User: What is the target, and where does the binder sit on it?

Model: It is a staphylococcal protein, or possibly one domain of it. The site is almost entirely helical and combines a stretch at the start of the chain with another near its end.

User: Here are the sequences, beginning with the target: MKQLKRYIERVLRTMYSHQLSACLVALKGKMHDIDATIRYLQHKKTQLQLLIDRQTIALENKYIDLLDEQHVQCPEKINGREITKMKRDLNEIEYEYAHLERLLNQLNNERNYTQQECDLLLTLRLAY

And the starting design, a 64-residue minibinder: DEEDEEDIEEIVQLMLLFMAPEDRGEFRRLFRAIVDANGGDTESILRSLLKLFNFFQARARRRR

How do the two meet?

Model: The binder's first helix runs from the target's Met1, Lys2 and Lys5 toward its Leu120, Leu121 and Leu124. The binder's third helix follows the target from Met1 to Tyr16. All the structures and binding outcomes here come from computed predictions, not from measurements. Each step edits the working design, meaning the best one so far, and is compared with it.

User: How would I11V change the interaction with the target?

Model: It is predicted to strengthen it, so Val11 enters the working design. In the binder's first helix, Ile11 lies against the target's Lys5 and Ile8, while valine keeps only Ile8. Being a carbon smaller, it may let the helices settle together more comfortably, though the contacts alone don't explain the gain.

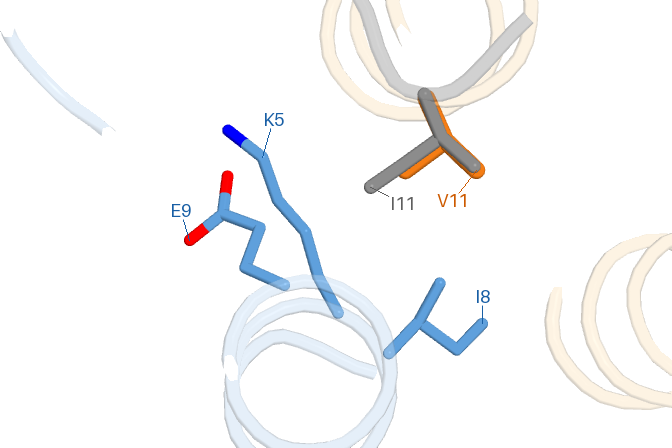
I11V near the target's Lys5, Ile8 and Glu9, with the old side chain gray, the new one orange and target residues blue. Dashes in these pictures mark polar contacts in a single prediction; the text goes by what most predictions agree on, which may be fewer bonds.

User: Is binding preserved, improved or reduced following E43I?

Model: Preserved, in the prediction, and the working design keeps Glu43. This third-helix glutamate touches the target's Met1 and hydrogen-bonds to its backbone. Isoleucine gives up the bond and adds nonpolar contact with the target's Leu4, which the binder's Arg47 loses. The exchange seems roughly even.

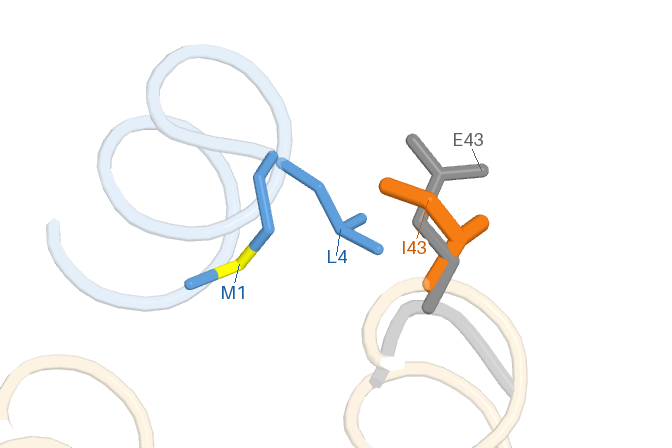
E43I beside the target's Met1 and Leu4.

User: Would you expect Q13M to help the binder engage the target?

Model: Yes, it is expected to help, and Met13 is carried forward. Gln13, in the first helix, rests against the target's Tyr113, Glu117 and Leu120. Methionine keeps these and adds Gln116. A flexible nonpolar side chain probably suits the ring, the leucine and the carbon stems of the polar residues better than an amide does.

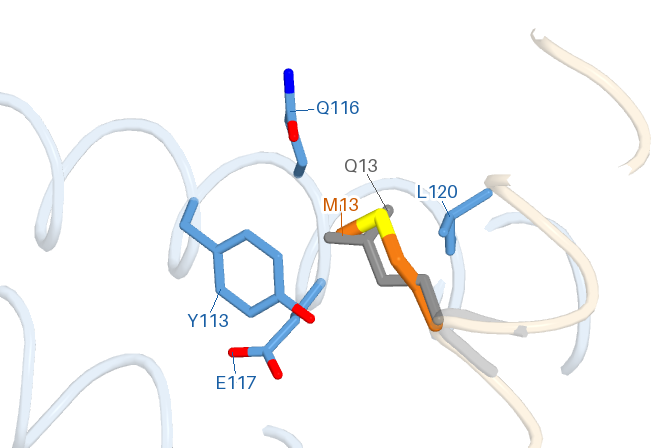
Q13M among the target's Tyr113, Gln116, Glu117 and Leu120.

User: True or false: with D4F and M13N together, the binder no longer binds as well as the working design.

Model: True, predicted binding is far weaker, and neither edit stays. The binder's Phe4 touches the target's Met1, as Asp4 does. Asn13, however, leaves the patch that methionine covers and only grazes the target's Leu120. That short, polar side chain is the likelier cause, but the paired edits can't be separated.

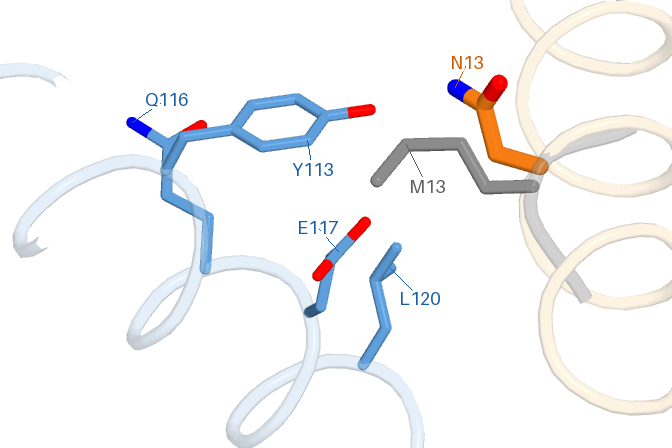
M13N with the target's Tyr113, Gln116, Glu117 and Leu120.

User: Would E43S be worth keeping for binding?

Model: Not especially. Predicted binding hardly changes, so Glu43 remains. The small serine loses the hydrogen bond to the target's Met1 backbone and merely brushes Met1 and Leu4. Since no larger nonpolar contact compensates this time, the bond appears to contribute little.

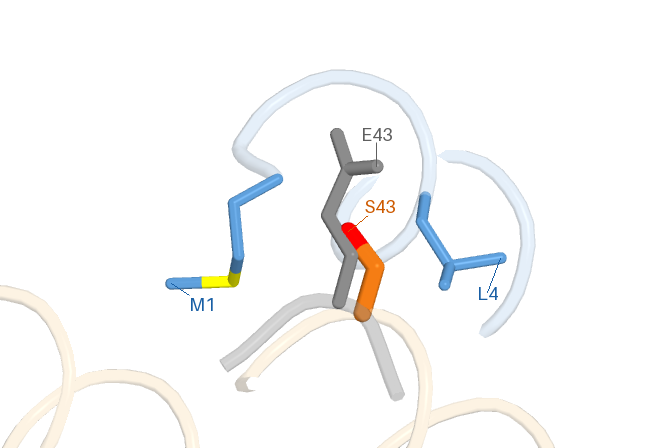
E43S near the target's Met1 and Leu4.

User: What would L46A do to the interaction?

Model: It is predicted to weaken it, so Leu46 stays. From the third helix, this leucine nestles among the target's Met1, Leu4, Lys5 and Ile8. Alanine reaches only Met1 and Leu4. The binder's Glu10 and Val11 pick up contact with Lys5, but that apparently can't replace leucine's nonpolar bulk against Ile8.

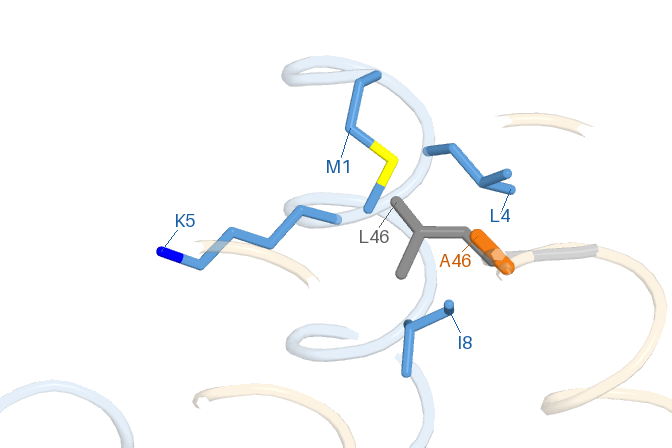
L46A among the target's Met1, Leu4, Lys5 and Ile8.

User: Does E3D preserve, improve or reduce binding?

Model: It preserves predicted binding, and the working design is unchanged. Glu3, near the start of the first helix, lies against the target's Lys2 and forms a salt bridge with it. The shorter aspartate keeps the charge but makes no lasting contact. The bridge looks dispensable, perhaps because water competes for charges at the interface's edge.

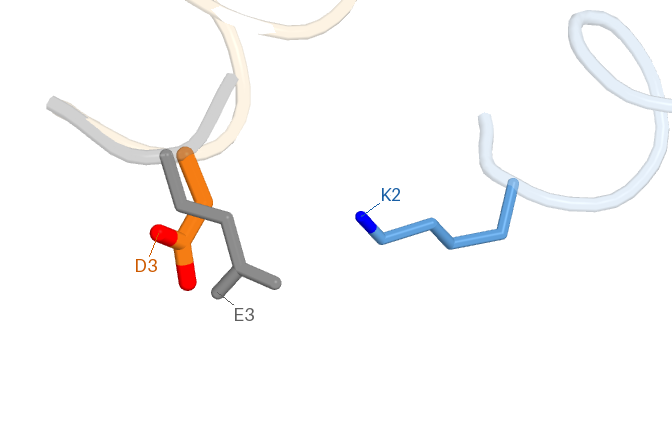
E3D and the target's Lys2.

User: Would you expect L16Y and L46I together to help engagement?

Model: No, they are predicted to hinder it severely, and both are dropped. The binder's Leu16 only skims the target's Tyr113, and tyrosine there finds no stable partner. Ile46 retains the target's Met1 and Leu4 but loses Lys5 and Ile8, as alanine does. The binder's Gln57 also loses its hydrogen bond to the target's Tyr16. Branching close to the backbone may fit position 46 poorly, although either edit could be responsible.

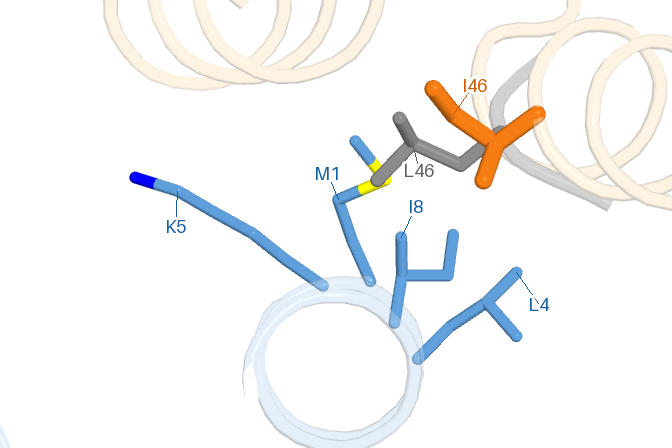
L46I with the target's Met1, Leu4, Lys5 and Ile8.

User: True or false: with M13I and L17I, the binder falls behind the working design.

Model: False, it is predicted to bind better, and both edits join the working design. Ile13 covers the same target residues as methionine: Tyr113, Gln116, Glu117 and Leu120. A helical turn along, Ile17 keeps leucine's contacts with the target's Glu117 and Leu121 but loses Leu27. A close approach between the binder's Glu10 and the target's like-charged Glu9 also disappears. Less repulsion or a snugger fit could explain the gain, and neither edit can take sole credit.

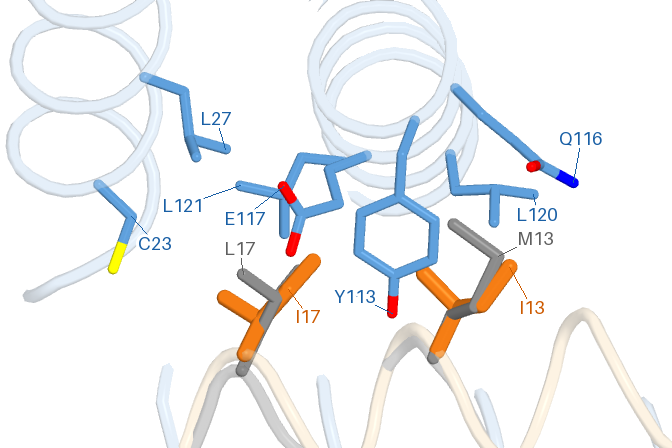
M13I and L17I near the target's Leu27, Tyr113, Gln116, Glu117, Leu120 and Leu121.

User: If T42R and F53Y were adopted together, would they be worth keeping?

Model: No, predicted binding declines sharply, so the third helix keeps Thr42 and Phe53. Arg42 touches the target's Met1, as threonine does. Tyr53 retains phenylalanine's contacts with the target's Leu12 and Tyr16 and adds a hydrogen bond to Tyr16. Elsewhere, the binder's Glu3 and Asp7 lose some contact with the target's first residues. Arginine's size and charge might disturb that end, but the contacts don't settle the cause.

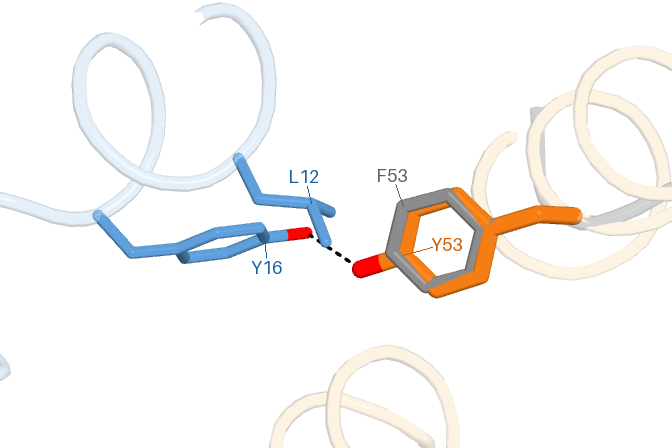
F53Y beside the target's Leu12 and Tyr16.

User: How would E43Q change the interaction?

Model: It likely wouldn't, according to the prediction, and it is not adopted. Glutamine has nearly glutamate's shape without its charge. It loses the hydrogen bond to the target's Met1 backbone and makes only glancing contact with Met1 and Leu4. Alongside isoleucine and serine, it suggests that position 43 needs no particular chemistry.

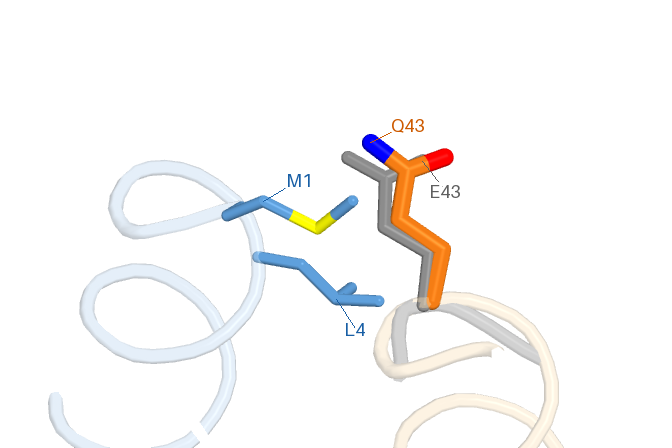
E43Q next to the target's Met1 and Leu4.

User: Is binding preserved, improved or reduced with F53I?

Model: Preserved, as modelled, so Phe53 stays. Isoleucine holds on to the target's Leu12 and trades contact with its Tyr16 for its Met15. The binder's Phe18 meanwhile loses the target's Leu12 and gains Cys23. An aromatic ring seems unnecessary at position 53 when another side chain can cover Leu12.

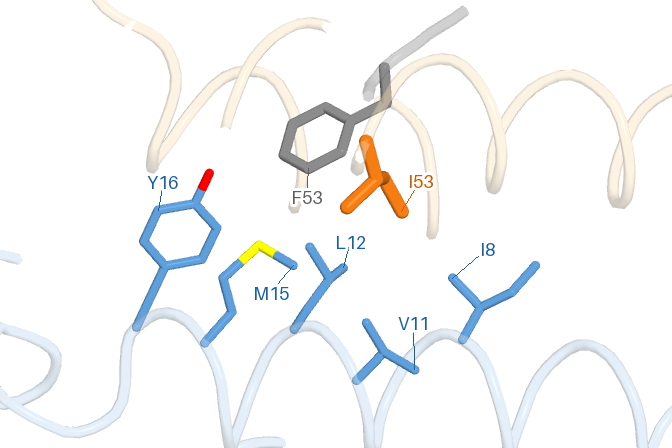
F53I near the target's Ile8, Val11, Leu12, Met15 and Tyr16.

User: Should F53Q help the binder engage the target?

Model: No, predicted engagement seems unaffected, and the working design stands. Glutamine still lies against the target's Leu12, and it hydrogen-bonds to Tyr16 where phenylalanine makes nonpolar contact. Its carbon stem and polar tip may together make up for the ring.

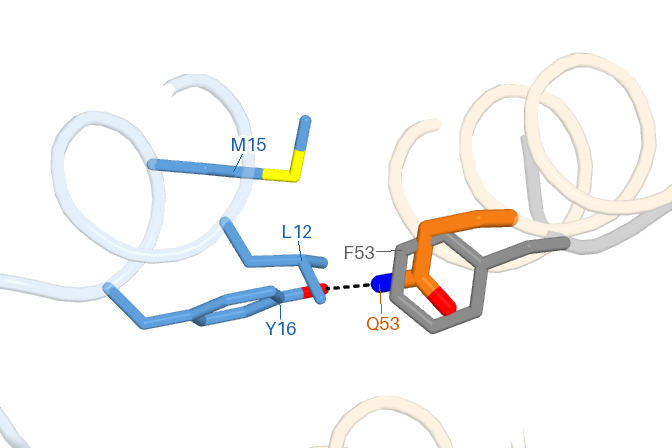
F53Q with the target's Leu12, Met15 and Tyr16.

User: True or false: with L14Q, the binder no longer binds as well.

Model: True, it is predicted to bind much less well, and Leu14 is retained. This first-helix leucine sits against the target's Leu120. Glutamine instead contacts the target's Glu9 and hydrogen-bonds to it, while the binder's Val11, Ile13 and Phe18 each lose some contact. The new bond probably can't repay the cost of putting an amide among the target's leucines.

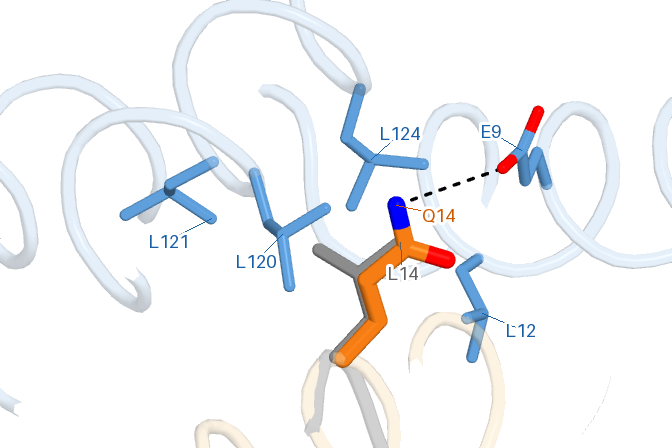
L14Q amid the target's Glu9, Leu12, Leu120, Leu121 and Leu124.

User: Would I13F and F53V, made together, be worth keeping?

Model: No, predicted binding falls steeply, and both are set aside. In the working design, Ile13 covers the target's Tyr113, Gln116, Glu117 and Leu120, and Phe53 meets its Leu12 and Tyr16. The variant can't be placed reliably on the target, so its contacts are unknown. A ring may be too bulky at position 13, or valine too short at 53, but neither edit is seen alone.

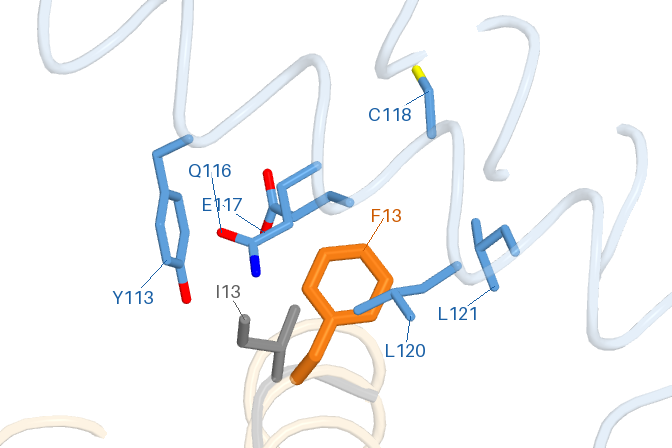
I13F, with the variant laid onto the earlier design's pose, near the target's Tyr113, Gln116, Glu117, Leu120 and Leu121.

User: How would F18L alter the interaction?

Model: It is predicted to weaken it greatly, so Phe18 stays. This first-helix ring bridges both stretches of the target, touching Leu12, Tyr16 and Leu20 on one side and Leu121 and Leu124 on the other. Leucine keeps Leu12 and Leu20 and adds Gln19, but loses the rest. Although nonpolar, it seems too short to span the pocket.

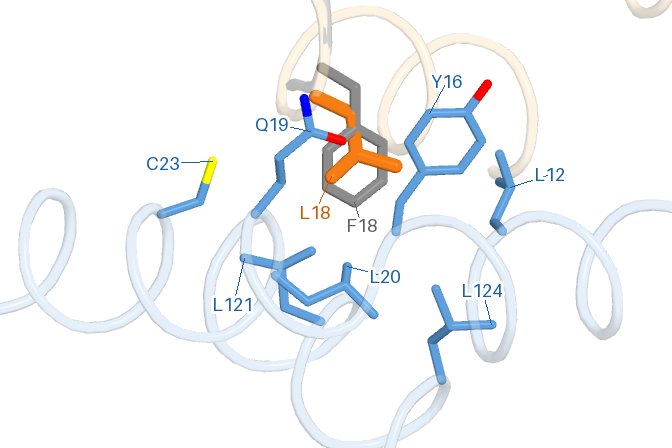
F18L among the target's Leu12, Tyr16, Gln19, Leu20, Leu121 and Leu124.

User: And with F18M, is binding preserved, improved or reduced?

Model: Reduced in the prediction, though less severely than with leucine, and Phe18 again remains. Methionine keeps the target's Leu12, Tyr16, Leu20 and Leu121 but misses Leu124. Its length probably recovers some of phenylalanine's reach, while its slim, flexible chain fills the space less fully than a broad ring.

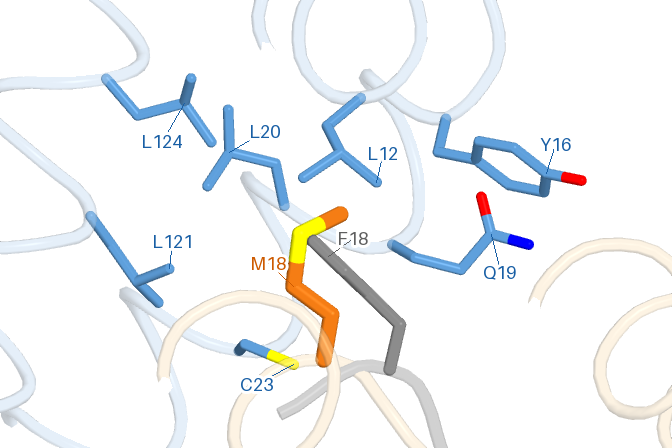
F18M among the target's Leu12, Tyr16, Leu20, Leu121 and Leu124.

User: Would you expect F53Y on its own to help?

Model: No, it is expected to hinder engagement, and it is not kept. Tyrosine stays against the target's Leu12 and swaps nonpolar contact with Tyr16 for a hydrogen bond. Glutamine does the same at no apparent cost, so these contacts don't explain the decline; perhaps a hydroxyl on a rigid ring is harder to accommodate. The drop is smaller than with T42R included, suggesting that arginine adds its own penalty in that pair.

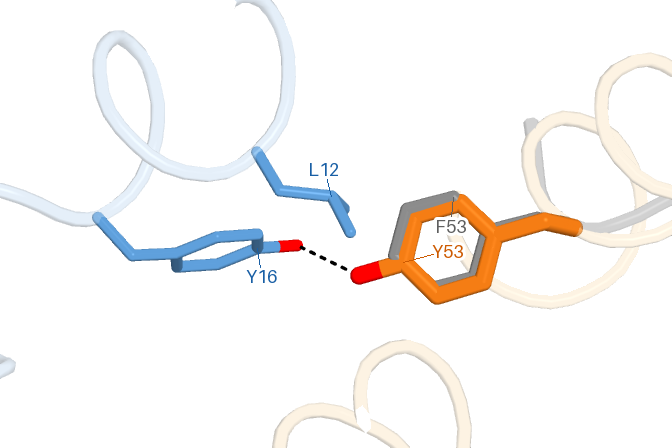
F53Y alone, with the target's Leu12 and Tyr16.

User: True or false: with R28L, the binder binds less well than the working design.

Model: False, it is predicted to bind about as well, and Arg28 stays. This second-helix arginine only brushes the target's Tyr113, and leucine makes no persistent contact with the target. The position is probably too peripheral for either charge or nonpolar surface to matter much.

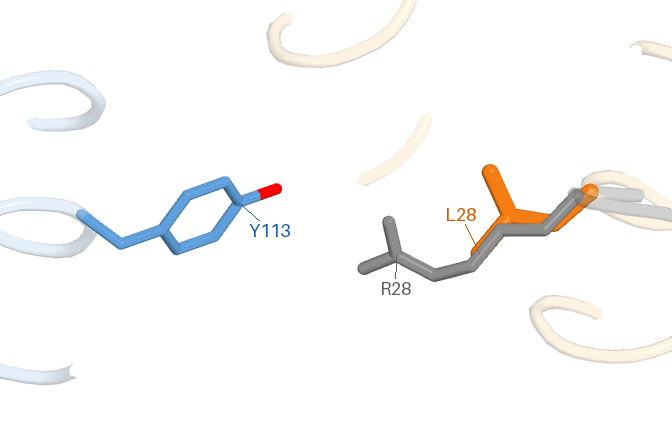
R28L and the target's Tyr113.

User: Which design comes out best overall?

Model: The one carrying I11V, Q13I (by way of methionine) and L17I. It is predicted to bind far better than the starting design, with a confidently modelled interface.

Its sequence is: DEEDEEDIEEVVILMLIFMAPEDRGEFRRLFRAIVDANGGDTESILRSLLKLFNFFQARARRRR

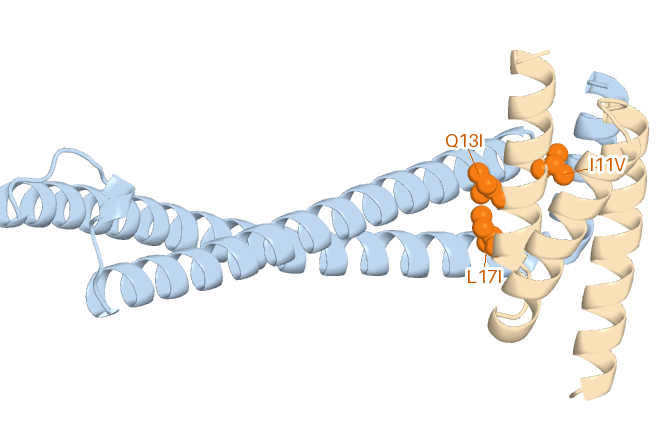
The whole final complex, with the target pale blue, the binder pale orange and side chains that differ from the start as orange spheres.

User: So what does this target want from a binder?

Model: The predictions favor well-fitted nonpolar side chains along the binder's first helix. Phe18 spans the pocket between the target's Tyr16 and Leu124, Leu14 covers its Leu120, and valine beats isoleucine at position 11, against its Ile8. At position 13, methionine improves on glutamine over the target's Tyr113 and Leu120, and isoleucines at 13 and 17 together do better still. On the third helix, leucine is favored at 46 for reaching the target's Ile8, while position 53 accepts phenylalanine, isoleucine or glutamine against its Leu12.

The edges look more forgiving. The binder's Asp7 and Glu10 form salt bridges with the target's lysines, though their value is untested, and the edits tried at positions 3, 28 and 43 make little predicted difference.

The predictions argue against leucine or methionine at 18, glutamine at 14, alanine at 46 and tyrosine at 53, and cast doubt on arginine at 42. Asparagine or phenylalanine at 13 and isoleucine at 46 are suspect, but appear only in paired edits. Above all, avoid giving up a close nonpolar fit at the center of the site merely to gain a hydrogen bond.